Student: The target is a DUF3168 domain-containing protein from Oxalobacteraceae, and the binder is an 83-residue miniprotein.
Target sequence: MSDVKVIRYLLANNAPLTAVVAASKIMAGLVPEGTELPAIAINHISGWWYGEISEQSKTCRARVQITVMASSYPEQKQIMRLVRAAVPRTRGSIAGVTVDSILREPDGPDFRDDELGIFMQTQDFFVTFSE
Starting binder: SERARKRQGIIRLYQIPRTLEYLGVDMLKDPYRFKADGDEIEIRKVKDKNGNPSVRMYKNGKLVYESAEKVLKYLQRLLRRRR

Modelled complex:
Amino acid sequence: MSDVKVIRYLLANNAPLTAVVAASKIMAGLVPEGTELPAIAINHISGWWYGEISEQSKTCRARVQITVMASSYPEQKQIMRLVRAAVPRTRGSIAGVTVDSILREPDGPDFRDDELGIFMQTQDFFVTFSE
Amino acid sequence: SERARKRQGIIRLYQIPRTLEYLGVDMLKDPYRFKADGDEIEIRKVKDKNGNPSVRMYKNGKLVYESAEKVLKYLQRLLRRRR
Repeated sequence: MSDVKVIRYLLANNAPLTAVVAASKIMAGLVPEGTELPAIAINHISGWWYGEISEQSKTCRARVQITVMASSYPEQKQIMRLVRAAVPRTRGSIAGVTVDSILREPDGPDFRDDELGIFMQTQDFFVTFSE
Repeated sequence: SERARKRQGIIRLYQIPRTLEYLGVDMLKDPYRFKADGDEIEIRKVKDKNGNPSVRMYKNGKLVYESAEKVLKYLQRLLRRRR
């Protein structure tokens, strides 16, 4: 999915973020069993295609959900802050995709499980792109 | 490992209400109840045979899924069909 590809590219190529979450831990879809934390999952939620049926473009607006998973609350918040900084309002060619806009949505609620040492939160973005 | 399996289950259990939000389902309830495609859907939080957190999904009272992964995939499929 072009929307997930765009978001993964931005995250995996952001040096401040990858210093804390290895690029190999920034994954599209489901996080494999046994993956060490911290990790980030990127999932397509929905998409709407519209626009001209011409050589120029066909536009999609897609909702993408980023899930941050960490071993402590401060670490989870640090990573989420870095995620938000890595995905600014922007447009241009990103990962070979013509991106018209990326808009940040309200964040999701915190989740914690102290016994398992897992702290999670989501951040959604709308990615509008042409192909 | 058992810890990795428990973490995976918790991750899926966290993602389910985040996905249900886009379907307009009350995320604070257990069990979760909503209608889809003319069916009454119920998702209950349970423990699996090894005591690990999981879910079960029922359609019109009939058990159809017993894993968080299958439930989550179903919900994501429902979202894709919405336009």
What does the target's site look like?

Tutor: It is a greasy sheet with polar edges. Target strands supply Ile45, Thr67, Met69, Phe111, Ile118 and Met120, with Arg63, Gln65 and Asp124 to one side. Target loops add Leu30, Val31, Glu33, Leu37, Pro109 and Leu116. The binder's first helix covers most of this, and its second helix reaches Leu30. Everything here is computed: a structure prediction model supplied the poses, and its interface score stood in for the effect of each change. Nothing was measured, so real binding remains unknown.

Student: Take I10W with Y22K, both on the first helix. Binder Ile10 packs against the target's Phe111 and Leu116; binder Tyr22 lies on Ile45 and Arg63 and hydrogen-bonds to Gln65 and Asp124. Would this mutant bind better or worse than the current lead, which is still the starting design?

Tutor: Worse, by the prediction, so the lead stays. The model finds no pose it trusts, so there are no new contacts to read. Perhaps Lys22 suffers from sharing its positive charge with the target's Arg63, but Trp10 came along too.

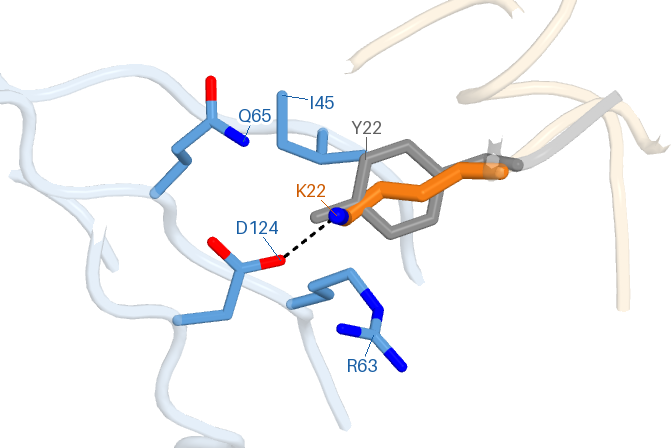
Close-up of Y22K, with the old side chain in gray, the new one in orange and the target's Ile45, Arg63, Gln65 and Asp124 in blue. Dashes in these pictures mark polar contacts in a single prediction; the discussion ignores those that don't recur across predictions.

Student: Next, R7A with Y14I. Binder Arg7 packs on the target's Leu37 and hydrogen-bonds to the backbone of Leu116. Binder Tyr14 touches Thr67, Phe111, Met120 and Thr122 and hydrogen-bonds to Pro109's backbone. What would you expect?

Tutor: Weaker predicted binding, so the lead is unchanged. Again the pose is unreliable. Ala7 is probably too short to replace Arg7's contacts; Ile14's share is unknown.

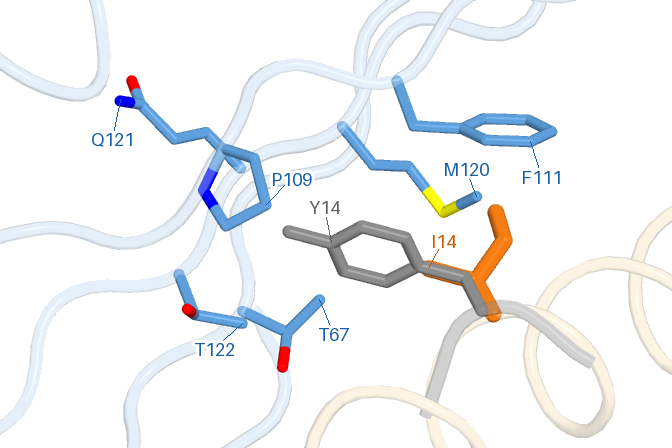
Close-up of Y14I, the mutant laid onto the earlier design's pose, with the target's Thr67, Pro109, Phe111, Met120, Gln121 and Thr122.

Student: Same two positions, but R7L with Y14L. Tighter or looser?

Tutor: Neither, really: the prediction is about level, and the lead stays. The whole pose shifts. Leu7 now packs on the target's Val31 and Met69, while Leu14 keeps Phe111, Met120 and Thr122 but loses the Pro109 hydrogen bond. Greasy side chains plausibly suit this greasy surface, which may offset the lost polar contacts.

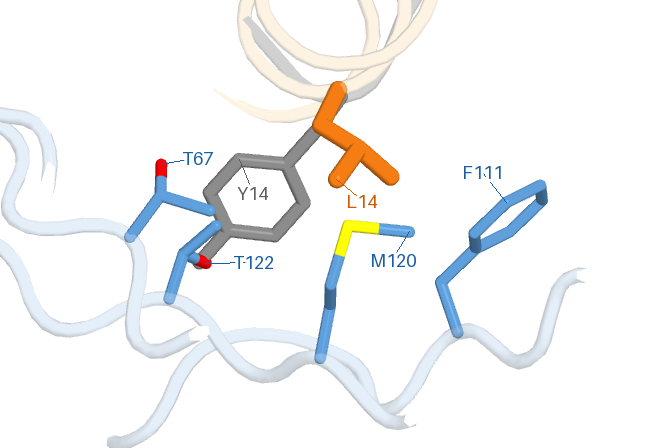
Close-up of Y14L, the old binder laid onto the new pose, with the target's Thr67, Phe111, Met120 and Thr122.

Student: How about R3K with Q8R? Binder Arg3 packs on the target's Leu116 and hydrogen-bonds to its backbone; binder Gln8 packs on Glu33 and hydrogen-bonds to Val31's backbone. Better or worse than the current lead?

Tutor: Worse, the model predicts, and the lead holds. No dependable pose emerges. Arg8 might have been expected to like the target's acidic Glu33, so charge alone doesn't explain this; its extra bulk may be a problem.

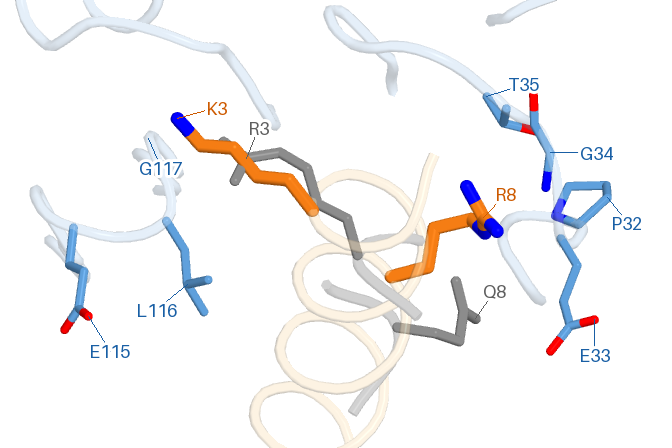
Close-up of Q8R and R3K, with the target's Pro32, Glu33, Gly34, Thr35, Glu115, Leu116 and Gly117.

Student: And K6P with L79M? Binder Lys6 packs on the target's Leu116, while Leu79, on the second helix, only grazes Ile45. What should I expect?

Tutor: Weaker binding is predicted, with no trustworthy pose, so neither mutation is kept. Proline fits poorly inside a helix, so Pro6 may disturb the first helix itself.

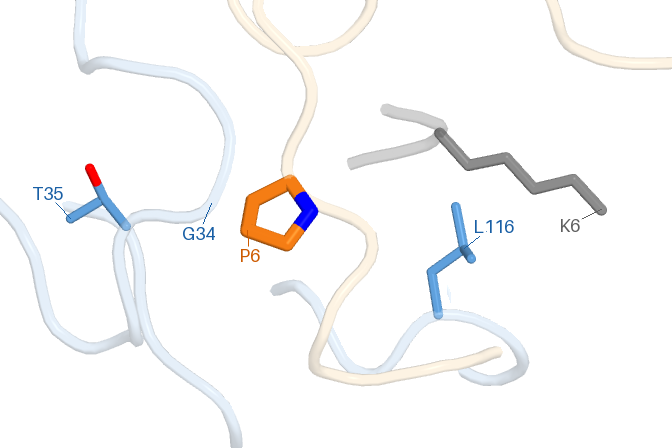
Close-up of K6P, the mutant laid onto the earlier design's pose, with the target's Gly34, Thr35 and Leu116.

Student: Then R7E with R83Y. Binder Arg7 has the Leu37 and Leu116 contacts we discussed, and Arg83, in the binder's end loop, just brushes the target's Trp48. Tighter or looser?

Tutor: Looser, by prediction, and the lead stands. The pose can't be relied on. Glu7 reverses the charge at that position, which may be the trouble, though Tyr83 changed as well.

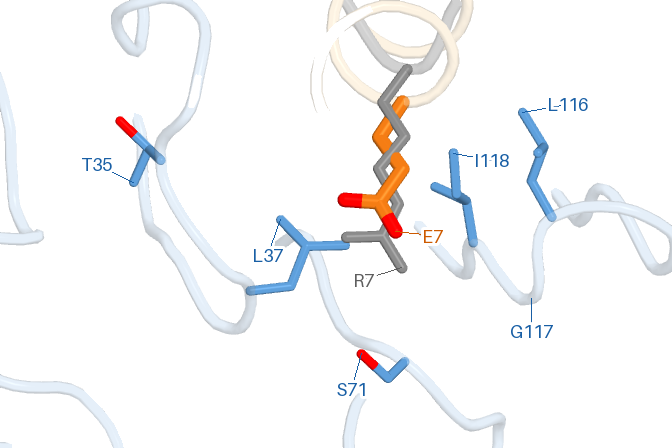
Close-up of R7E, with the target's Thr35, Leu37, Ser71, Leu116, Gly117 and Ile118.

Student: Y22H with Q76F: Tyr22 has its contacts with the target's Ile45, Arg63, Gln65 and Asp124, and Gln76, on the second helix, hardly meets Asn43. Better or worse than the current lead?

Tutor: Far better, the model predicts, so both mutations carry forward. His22 still packs on Ile45 and Arg63 but gives up the hydrogen bonds to Gln65 and Asp124. Phe76 now covers the target's Gly29, Leu30 and Asn43. A large aromatic against Leu30 is a likely contributor, but the pair was never separated.

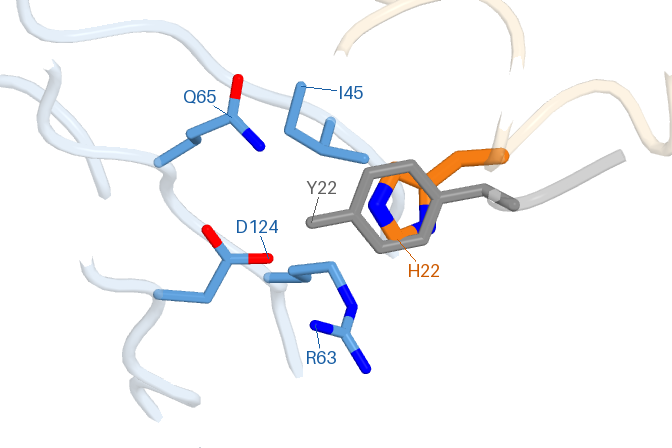
Close-up of Y22H, with the target's Ile45, Arg63, Gln65 and Asp124.

Student: In this new lead, try R7A with F76N. Arg7 now packs on the target's Leu37 and Ile118 and keeps its bond to Leu116's backbone; Phe76 covers Gly29, Leu30 and Asn43. What would you expect?

Tutor: Much weaker predicted binding; the lead keeps Arg7 and Phe76. No pose is convincing. Both replacements are smaller, so lost contact surface is the simplest inference.

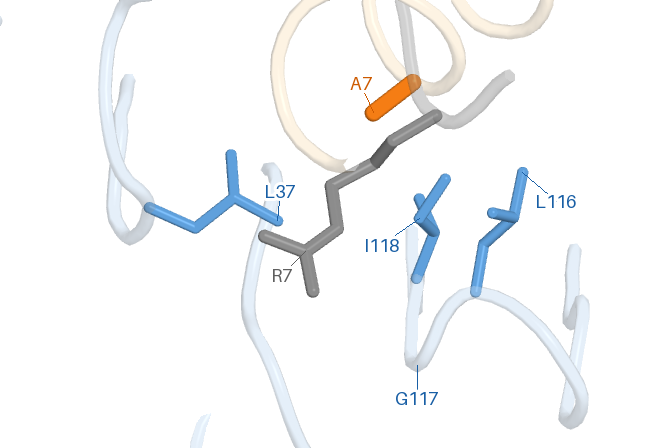
Close-up of R7A, with the target's Leu37, Leu116, Gly117 and Ile118.

Student: What about R7K with I10L, where Ile10 currently packs on the target's Phe111? Tighter or looser?

Tutor: Tighter, by prediction, and both are kept. Lys7 holds the bond to Leu116's backbone and the packing on Ile118, but lets go of Leu37. Leu10 touches Phe111, Asp113 and Leu116. That wider greasy contact may help, though the two mutations can't be told apart.

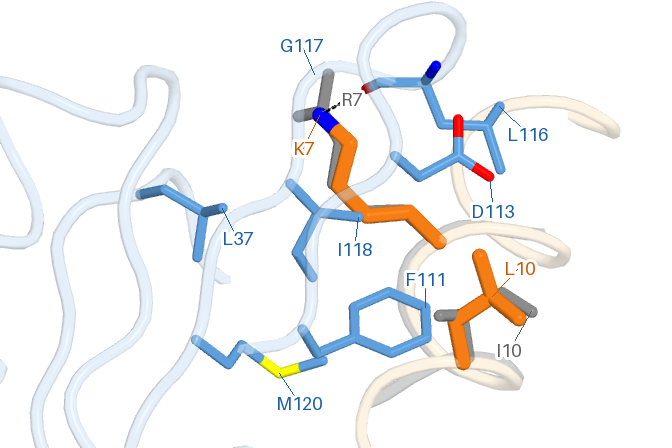
Close-up of I10L and R7K, with the target's Leu37, Phe111, Asp113, Leu116, Gly117, Ile118 and Met120.

Student: R3Y with E69F next. Arg3 packs on the target's Leu116 and hydrogen-bonds to Glu115's backbone; Glu69, on the second helix, scarcely meets Leu30. Would the mutant beat the current lead?

Tutor: No, it is predicted to be far worse, and the lead remains. The pose is not credible. Tyr3 gives up Arg3's positive charge beside the target's Glu115, a possible cause.

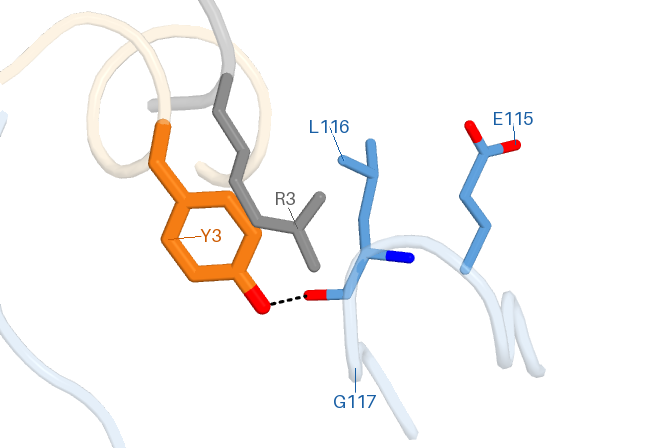
Close-up of R3Y, with the target's Glu115, Leu116 and Gly117.

Student: And R5I with H22K? Arg5 has only a glancing contact with the target's Glu33, and His22 packs on Ile45 and Arg63.

Tutor: Expect much weaker binding, according to the model; the lead is untouched. There is no usable pose. Lys22 again puts a positive charge near the target's Arg63, which may count against it.

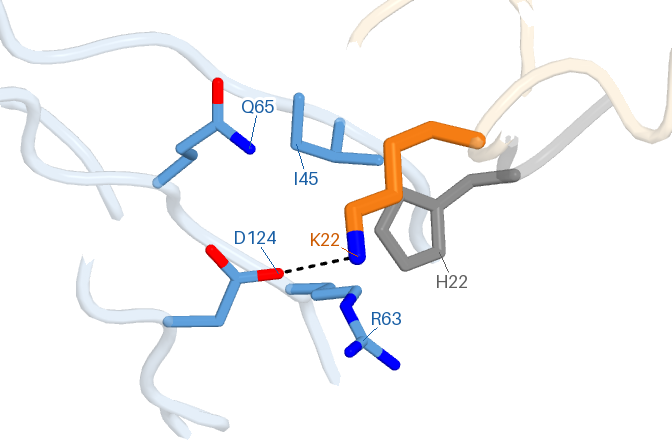
Close-up of H22K, with the target's Ile45, Arg63, Gln65 and Asp124.

Student: K7R with R12Y: Lys7 packs on the target's Ile118 and bonds to Leu116's backbone, and Arg12 hydrogen-bonds to Val31's backbone. Tighter or looser?

Tutor: Neither; the prediction is about the same, so the lead keeps Lys7 and Arg12. Arg7 regains Leu37 and keeps Ile118 but loses the Leu116 bond. Tyr12 holds the Val31 bond and adds packing on Leu30. Gains and losses may roughly cancel.

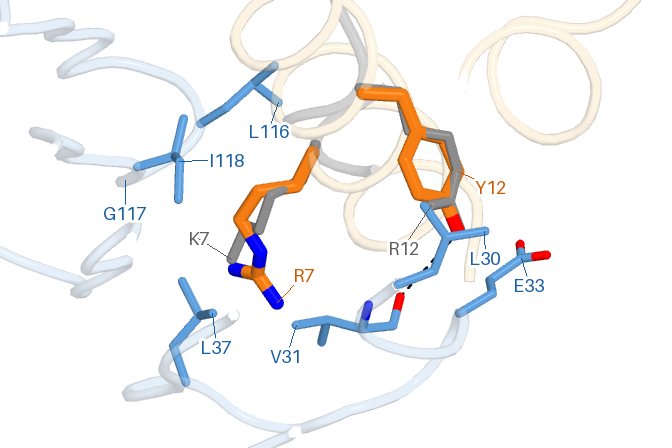
Close-up of K7R and R12Y, with the target's Leu30, Val31, Glu33, Leu37, Leu116, Gly117 and Ile118.

Student: Now Q8N with Y14V. Gln8 still has the target's Glu33 and Val31's backbone. Tyr14 packs on Thr67, Phe111, Met120, Gln121 and Thr122, with hydrogen bonds to the backbones of Pro109 and Thr122. Better or worse?

Tutor: Far worse than the current lead, by prediction, so nothing changes. The pose is unreliable. Both side chains shrink, so they probably reach less of the target.

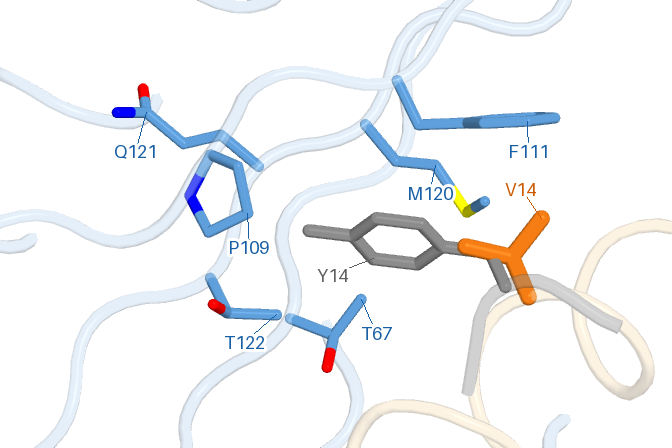
Close-up of Y14V, with the target's Thr67, Pro109, Phe111, Met120, Gln121 and Thr122.

Student: R12Y returns, this time with K73Q. Arg12 bonds to Val31's backbone, and Lys73, on the second helix, packs on the target's Leu30. What would you expect?

Tutor: Stronger predicted binding, and both mutations join the lead. Tyr12 trades the Val31 bond for packing on Leu30, and Gln73 still packs there too. An aromatic ring suits greasy Leu30, but R12Y came out level in its earlier pairing, so the credit stays shared.

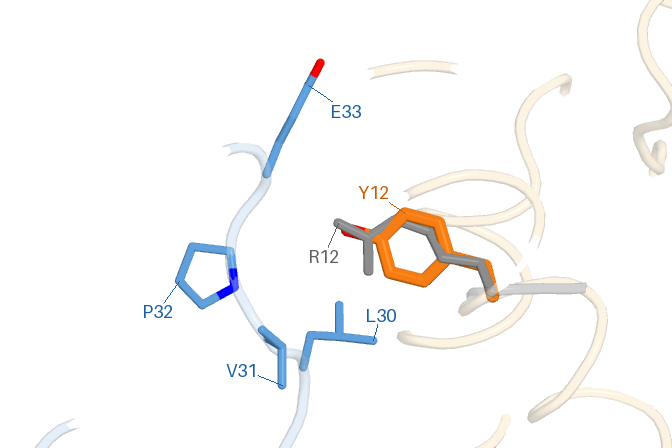
Close-up of R12Y, with the target's Leu30, Val31, Pro32 and Glu33.

Student: Q8H with E69F? Gln8 has its usual contacts with the target's Glu33 and Val31, and Glu69 barely reaches Leu30. Tighter or looser?

Tutor: Much looser, the model predicts, and the lead stays. Yet this pose is readable: His8 packs on Glu33, Gly34 and Thr35 and bonds to the backbones of the last two, while Phe69 packs on Leu30. Gln8's bond to Val31 is gone, and Leu10 loses Phe111. Those contacts don't clearly explain so large a drop.

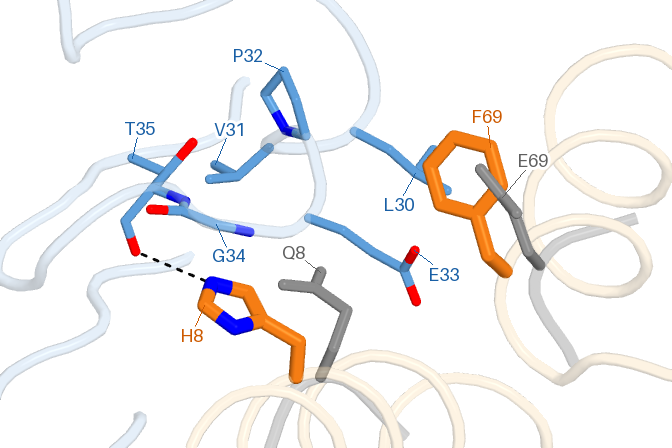
Close-up of Q8H and E69F, with the target's Leu30, Val31, Pro32, Glu33, Gly34 and Thr35.

Student: And L28S with R83Q, both in binder loops? Leu28 has no steady target contact, and Arg83 packs on the target's Trp49. Better or worse than the current lead?

Tutor: Neither; about the same, by prediction, so the lead keeps Leu28 and Arg83. Ser28 still touches nothing steadily, and Gln83 swaps Trp49 for Met1 and His44. Changes at the rim probably matter little.

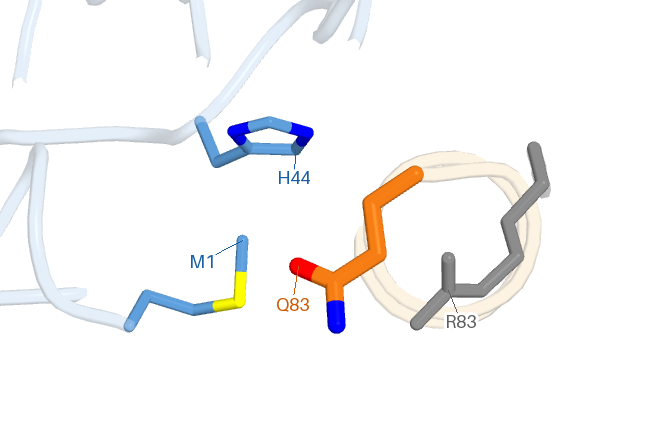
Close-up of R83Q, the old binder laid onto the new pose, with the target's Met1 and His44.

Student: So which design ends up on top?

Tutor: The one carrying Y22H, Q76F, R7K, I10L, R12Y and K73Q, predicted to be far better than the start.
Final binder: SERARKKQGLIYLYQIPRTLEHLGVDMLKDPYRFKADGDEIEIRKVKDKNGNPSVRMYKNGKLVYESAEKVLQYLFRLLRRRR

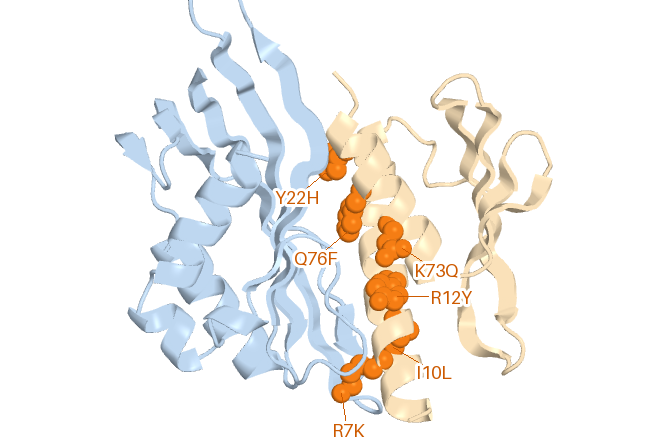
The whole final complex, target in pale blue and binder in pale orange, with side chains that differ from the start as orange spheres.

Student: What does this target want from a binder?

Tutor: The predictions favor a first helix that lays greasy side chains on the sheet: Leu10 against the target's Phe111 and Leu116, and Ile11 against Met69, Ile118 and Met120. Tyr14 belongs there too; Leu was tolerated in one pair, while pairs with Ile or Val lost. At position 7, a long side chain looks best: Lys or Arg serves, Leu held level in one pair, and pairs with Ala or Glu lost. Keep Arg3 and Gln8 for the loop backbones, since every pair that changed either one lost. Near the target's Leu30, Phe76 and Tyr12 look useful, but more grease isn't automatically better: both pairs with Phe69 fell far behind. At position 22, His or Tyr is favored over Lys, beside the target's Arg63. Avoid proline in the first helix. Because mutations came in pairs, treat each of these as a lean, not a proof.